# Mutating a minibinder against a gammaproteobacterial protein

The target is a putative DNA-binding domain-containing protein from unclassified Gammaproteobacteria.

Target sequence: MTSLKILQNRFQKNILNNNSDIEKSILSSKNLSASEQMQIYQNSYSERIILAMMQDFPTLCDSIGESAFRSLVIDYLKEFPSTNFNLRYVGKNLGKFILQKDKSFIKFANLAKQEYAEIIQSQ

Starting binder: PLSPEDREQAMYMRAYLMAGEIAKADTPEERERRIREAAEELRGTGIPPELLQRLMRFIIGRVYDR

Co-folded model of the target and the binder:
Amino acid sequence: MTSLKILQNRFQKNILNNNSDIEKSILSSKNLSASEQMQIYQNSYSERIILAMMQDFPTLCDSIGESAFRSLVIDYLKEFPSTNFNLRYVGKNLGKFILQKDKSFIKFANLAKQEYAEIIQSQ
Amino acid sequence: PLSPEDREQAMYMRAYLMAGEIAKADTPEERERRIREAAEELRGTGIPPELLQRLMRFIIGRVYDR
């Protein structure tokens, strides 16, 4: 293992979980462990979904604010993970998810269902 | 174009989500910082001070009464 790879591994520890399997993987990638590559990929993928859903649910996003909407989407994806490269359908269960969290949010659950229906009916 | 009632309800949904993020803080000090940041963010929306107080009471209740 070269000194450059050792330095790069130490630099990236703060970005990823500690340890162990990082050093085994460093030679298999261009100075990135398998765990580091997975985290970078997951962050980019999540950001693509968040941006797509901001475009798909503009009235809901404006109503609660972008920061809260990002939090909503992150929590939503934990329960309803995307299984499709086509992100057209990713918001299918957002209204259901909102209502499950608190029945008092029924109007925003319905808004999400309406905005999703507009996506599906366009194109 | 929300009604005044729907705007207030949107602020409560926003506060609900903020409380969830505050509860994820790793330390009490970070939690308190997130509470102060939430108060500043809500004040910046231009809501009446009475609503801000109700929203902050709501947030603190959810964060500490779990």

Nothing was measured in the laboratory: all structures and effects on binding are computed predictions.

## Step 1: D6E

The mutation D6E was predicted to impair binding. D6, in the binder's first helix, formed a salt bridge with target K107, and so did E6. The contacts therefore did not explain the loss, although the longer, more flexible glutamate may have been costlier to hold in place. The starting design remained the incumbent.

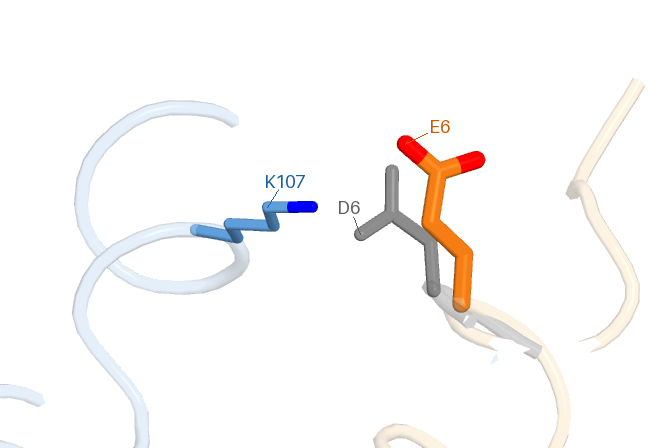
D6E beside target K107, with the old side chain in gray, the new one in orange and the target in blue. In every panel, a dashed line is a polar contact in that particular model; the text counts only contacts that most of the models share.

## Step 2: M13F

M13F gave a better predicted binder. M13, also in helix 1, lay against a hydrophobic patch formed by target I64, L72, I98, F105 and F108. F13 touched the same residues, and its rigid aromatic ring probably filled the space among them more fully. Although the binder moved and its E21 lost a hydrogen bond to target S71, this variant became the incumbent.

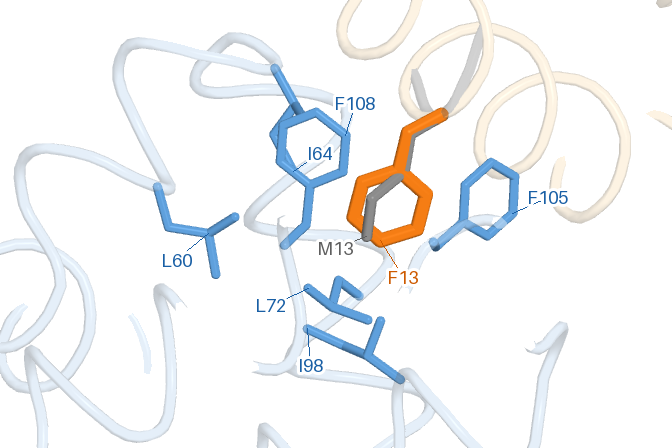
M13F among target L60, I64, L72, I98, F105 and F108, with the old binder overlaid on the new pose.

## Step 3: A10W

With A10W, predicted binding was far weaker. A10, about one turn before F13, sat against target S63 and F108. The tryptophan variant could not be placed reliably on the target, which suggested that the large indole did not fit where a methyl group had. Alanine was retained.

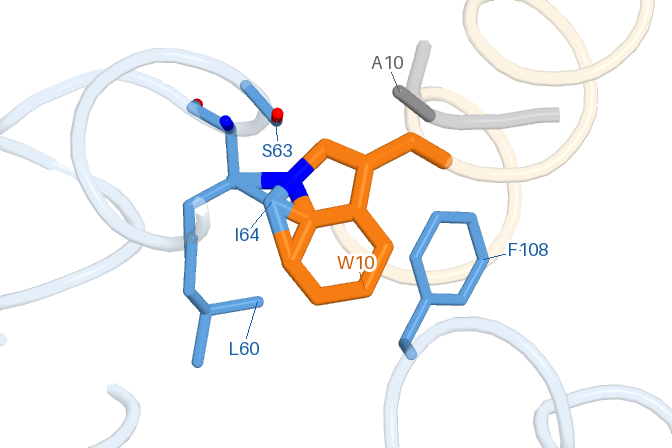
A10W with target L60, S63, I64 and F108.

## Step 4: L17R

The L17R variant was predicted to bind worse than the incumbent and was set aside. L17, one turn beyond F13, rested on target A68 and L72. R17 kept those contacts, hydrogen-bonded to the backbone and side chain of target S71, and formed a salt bridge with target D75. Binder E21 also regained its hydrogen bond to S71, while binder Y16 lost touch with target K101. The added polar interactions may not have repaid the cost of stripping water from a charged group at a largely nonpolar site.

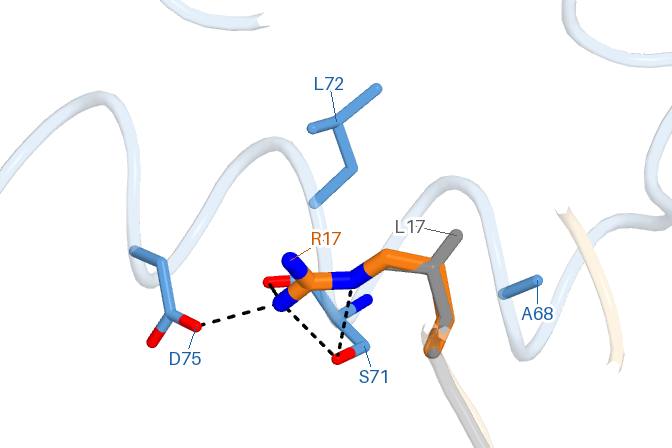
L17R with target A68, S71, L72 and D75, the old binder being overlaid on the new pose.

## Step 5: R57S

R57S was predicted to be neutral. The position lay in the binder's third helix, where neither arginine nor serine made a consistent contact with the target, so there was presumably little to gain or lose. The binder's placement changed, but the incumbent stood.

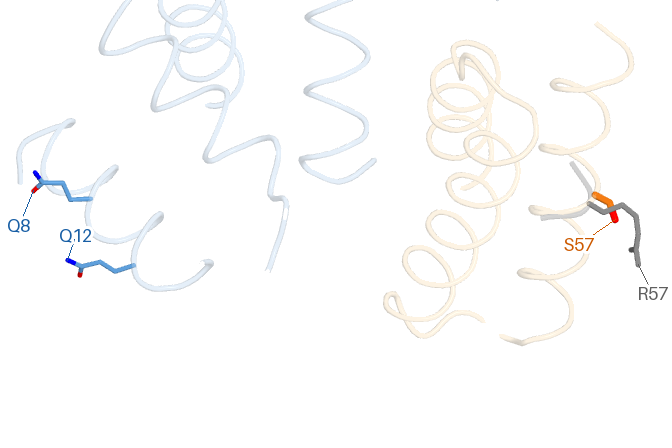
R57S shown with target Q8 and Q12.

## Step 6: R36E

The charge reversal R36E left predicted binding about the same. R36, in the binder's second helix, had touched target F11, whereas E36 had no stable partner on the target and the binder settled differently. The contact with F11 apparently contributed little. The mutation was not carried forward.

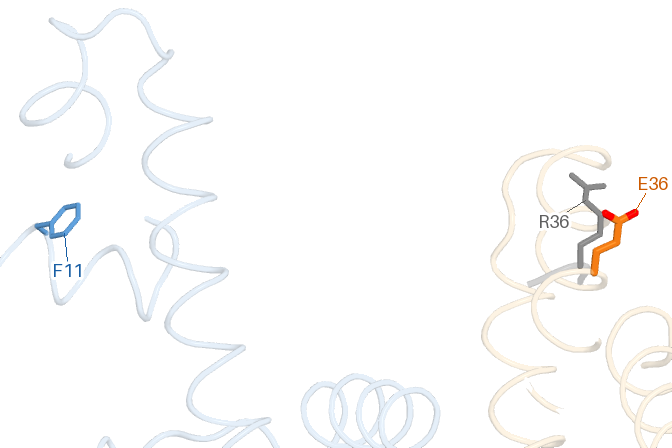
R36E shown with target F11.

## Step 7: R14V

R14V produced a poorer predicted binder. R14, in helix 1, lay against target I64 and hydrogen-bonded to its backbone. V14 touched target I64 and A68, but its side chain could not donate a hydrogen bond. The binder also moved, parting its A10 from target S63. The arginine probably helped to position the helix, and it was kept.

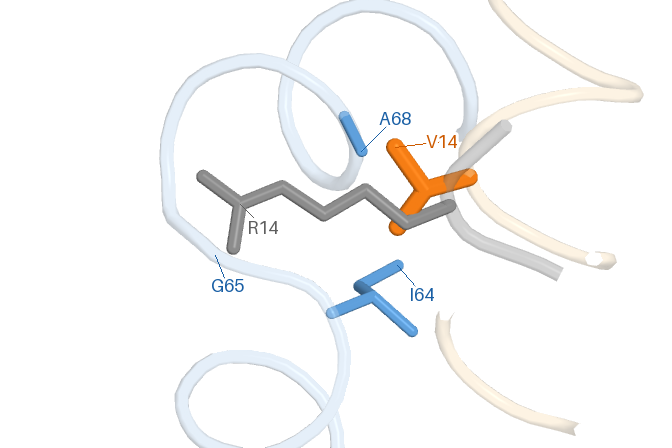
R14V near target I64, G65 and A68.

## Step 8: L17N

L17N was predicted to be strongly deleterious. Leucine had covered target A68 and L72, but with asparagine the arrangement of the complex was too uncertain for contacts to be assigned. A short polar amide was probably a poor partner for those nonpolar side chains. The incumbent was unchanged.

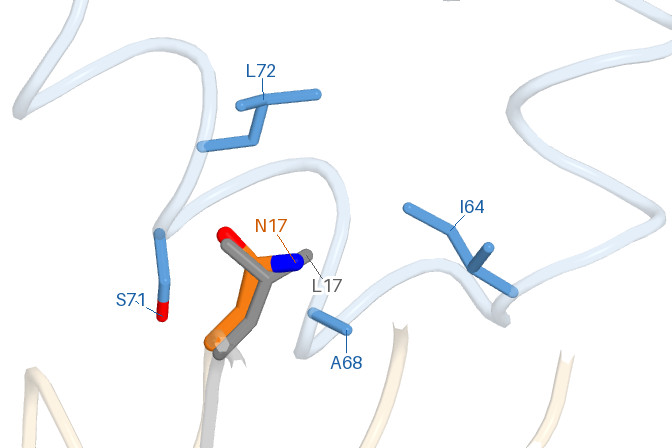
L17N with target I64, A68, S71 and L72.

## Step 9: L17F

Predicted binding was much weaker with L17F, which was discarded. Again, leucine's contacts with target A68 and L72 gave way to an unreliable model of the complex. Since phenylalanine is hydrophobic too, shape seemed to matter as well as polarity: a broad, flat ring may not have fitted the space that suited leucine.

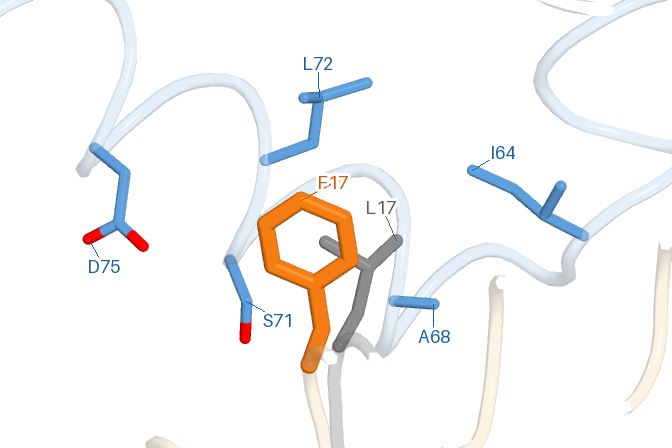
L17F with target I64, A68, S71, L72 and D75.

## Step 10: A10V

The A10V variant was predicted to bind far worse. No dependable binding position emerged once valine replaced the alanine against target S63 and F108. Valine is less favorable in a helix, but together with the tryptophan result, this suggested a gap too tight for even a modest enlargement. A10 stayed.

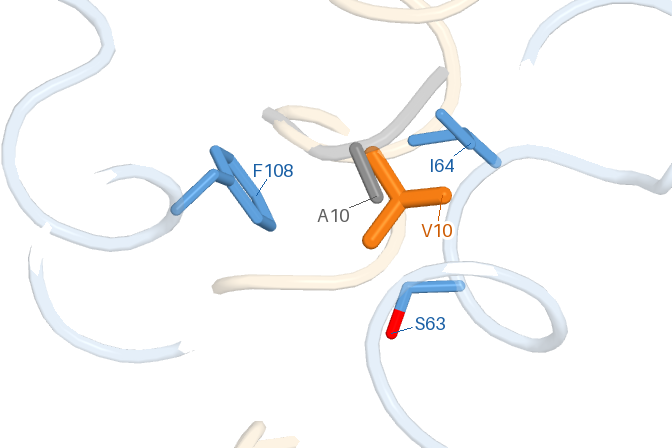
A10V with target S63, I64 and F108, the variant being overlaid on the earlier design's pose.

## Step 11: K24S

K24S was predicted to impair binding severely. K24, toward the end of helix 1, formed a salt bridge with target D75 while lying near the like charge of target K78. S24 made no lasting contact with the target, and the binder was repositioned. Losing the salt bridge apparently cost much more than was gained by relieving any repulsion, and the lysine was retained.

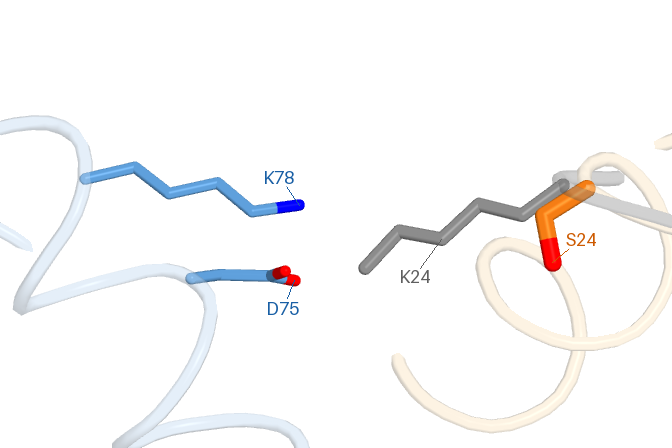
K24S near target D75 and K78.

## Step 12: A10M

A10M made the design a much poorer predicted binder. In place of alanine's fit against target S63 and F108, methionine left the binding geometry uncertain. Because methionine is flexible and favors helices, the result pointed to side-chain size as the likely problem shared by the replacements here. The incumbent held.

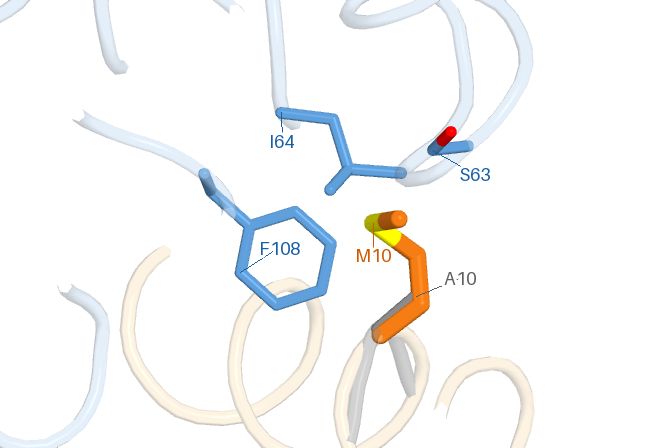
A10M with target S63, I64 and F108, the variant being overlaid on the earlier design's pose.

## Step 13: Q9D

The mutation Q9D was predicted to be beneficial. Q9, in helix 1, had leaned on target F108. D9 preserved that contact and, as the binder adjusted its position, added a salt bridge to target K107, the lysine also paired with binder D6. Better charge complementarity was the likely source of the gain. The design carrying M13F + Q9D became the incumbent.

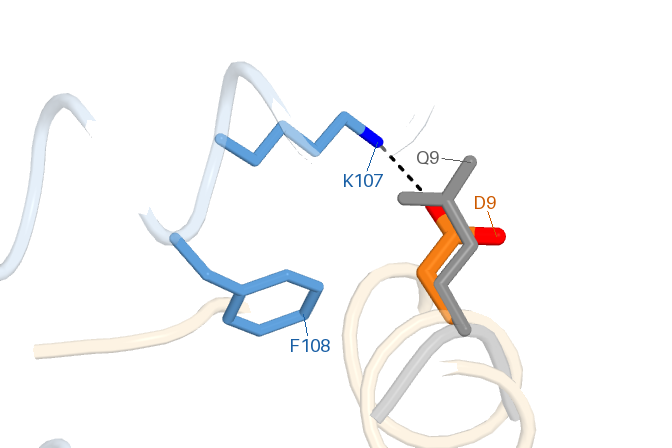
Q9D beside target K107 and F108.

## Step 14: Y16I

With Y16I, the design was predicted to bind much worse. Y16, in helix 1, had lain against target K101 and F105, but I16 reached only F105. Binder L17 picked up a contact with K101, evidently without making up the loss. A shorter, branched side chain probably could not cover this surface as a flat ring did. Y16I was not adopted.

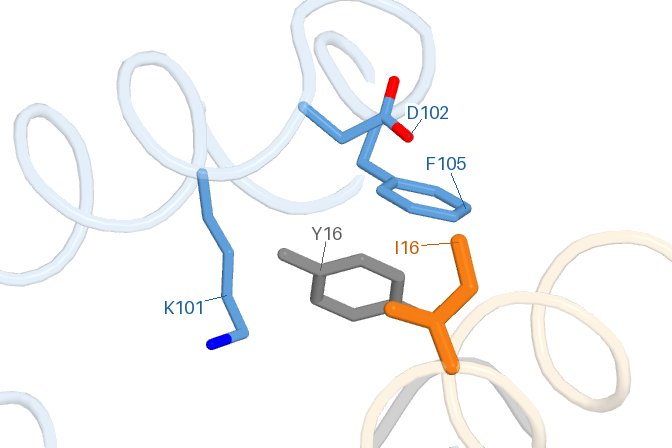
Y16I with target K101, D102 and F105.

## Step 15: Y16F

Y16F was predicted to improve binding. F16 kept tyrosine's contacts with target K101 and F105 and also touched target D102. Read alongside the isoleucine result, this suggested that the ring was the useful part, while the hydroxyl may have hindered a close fit. The mutation joined M13F + Q9D in the new incumbent.

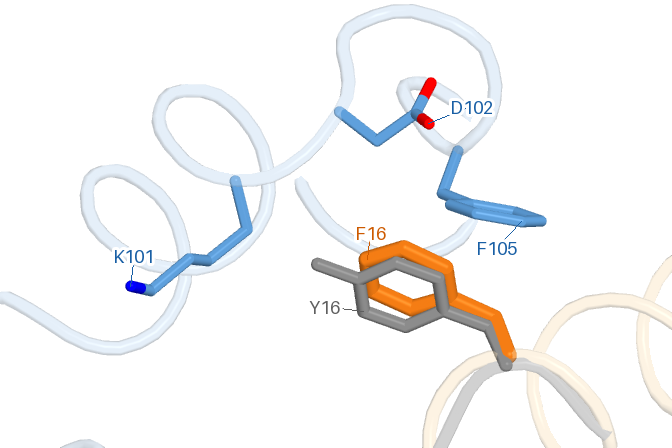
Y16F with target K101, D102 and F105.

## Step 16: A10F

A10F was predicted to be highly deleterious and was rejected. Like alanine, F10 touched target S63 and F108, and it extended to target L60, K107 and L111, while binder F16 lost its contact with target D102. The wider reach did not itself explain the loss. As with the other enlargements here, the added bulk probably kept the helix from seating properly.

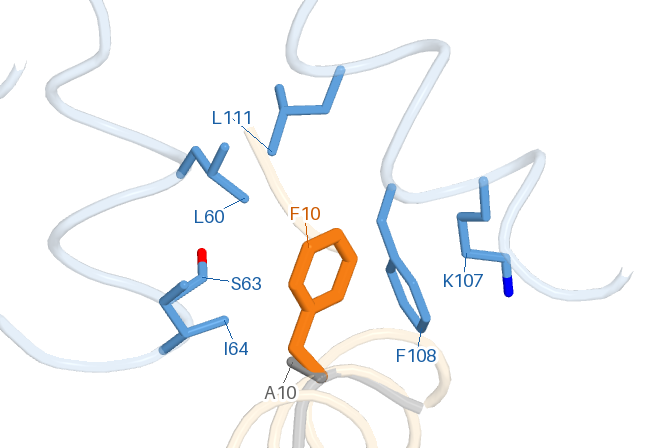
A10F with target L60, S63, I64, K107, F108 and L111.

## The final design

The best design carried Q9D + M13F + Y16F. It was a far better predicted binder than the starting design, and its interface was modelled with confidence.

Final binder: PLSPEDREDAMYFRAFLMAGEIAKADTPEERERRIREAAEELRGTGIPPELLQRLMRFIIGRVYDR

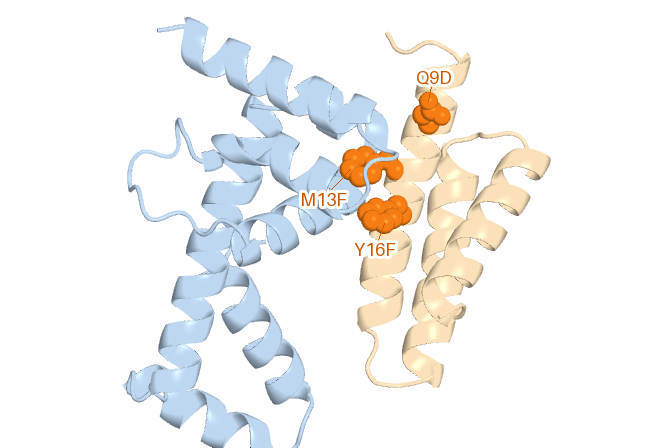
The whole final complex, with the target in pale blue, the binder in pale orange and the side chains that differ from the start as orange spheres.

## What the target wants from a binder

The predictions favored an interface carried by one face of the binder's first helix, with a hydrophobic center and complementary charges at either end. In the center, they favored F13 against target I64, L72, I98, F105 and F108, and F16 against target K101, D102 and F105. Position 17, over target A68 and L72, did best with leucine rather than a charged, polar or aromatic replacement. Position 10, against target S63 and F108, called for the small side chain of alanine.

Around this core, the predictions favored aspartates at binder positions 6 and 9 for target K107, R14 for the backbone of target I64, and K24 for target D75. The mutations tried at binder positions 36 and 57, outside this helix, made little difference.

The changes to avoid, on this computed evidence, were enlarging A10, replacing L17, removing the ring at position 16, lengthening D6, and giving up the polar interactions of R14 or K24. Extra contacts alone were an unreliable guide: both R17 and F10 touched more of the target, yet both gave weaker predicted binding.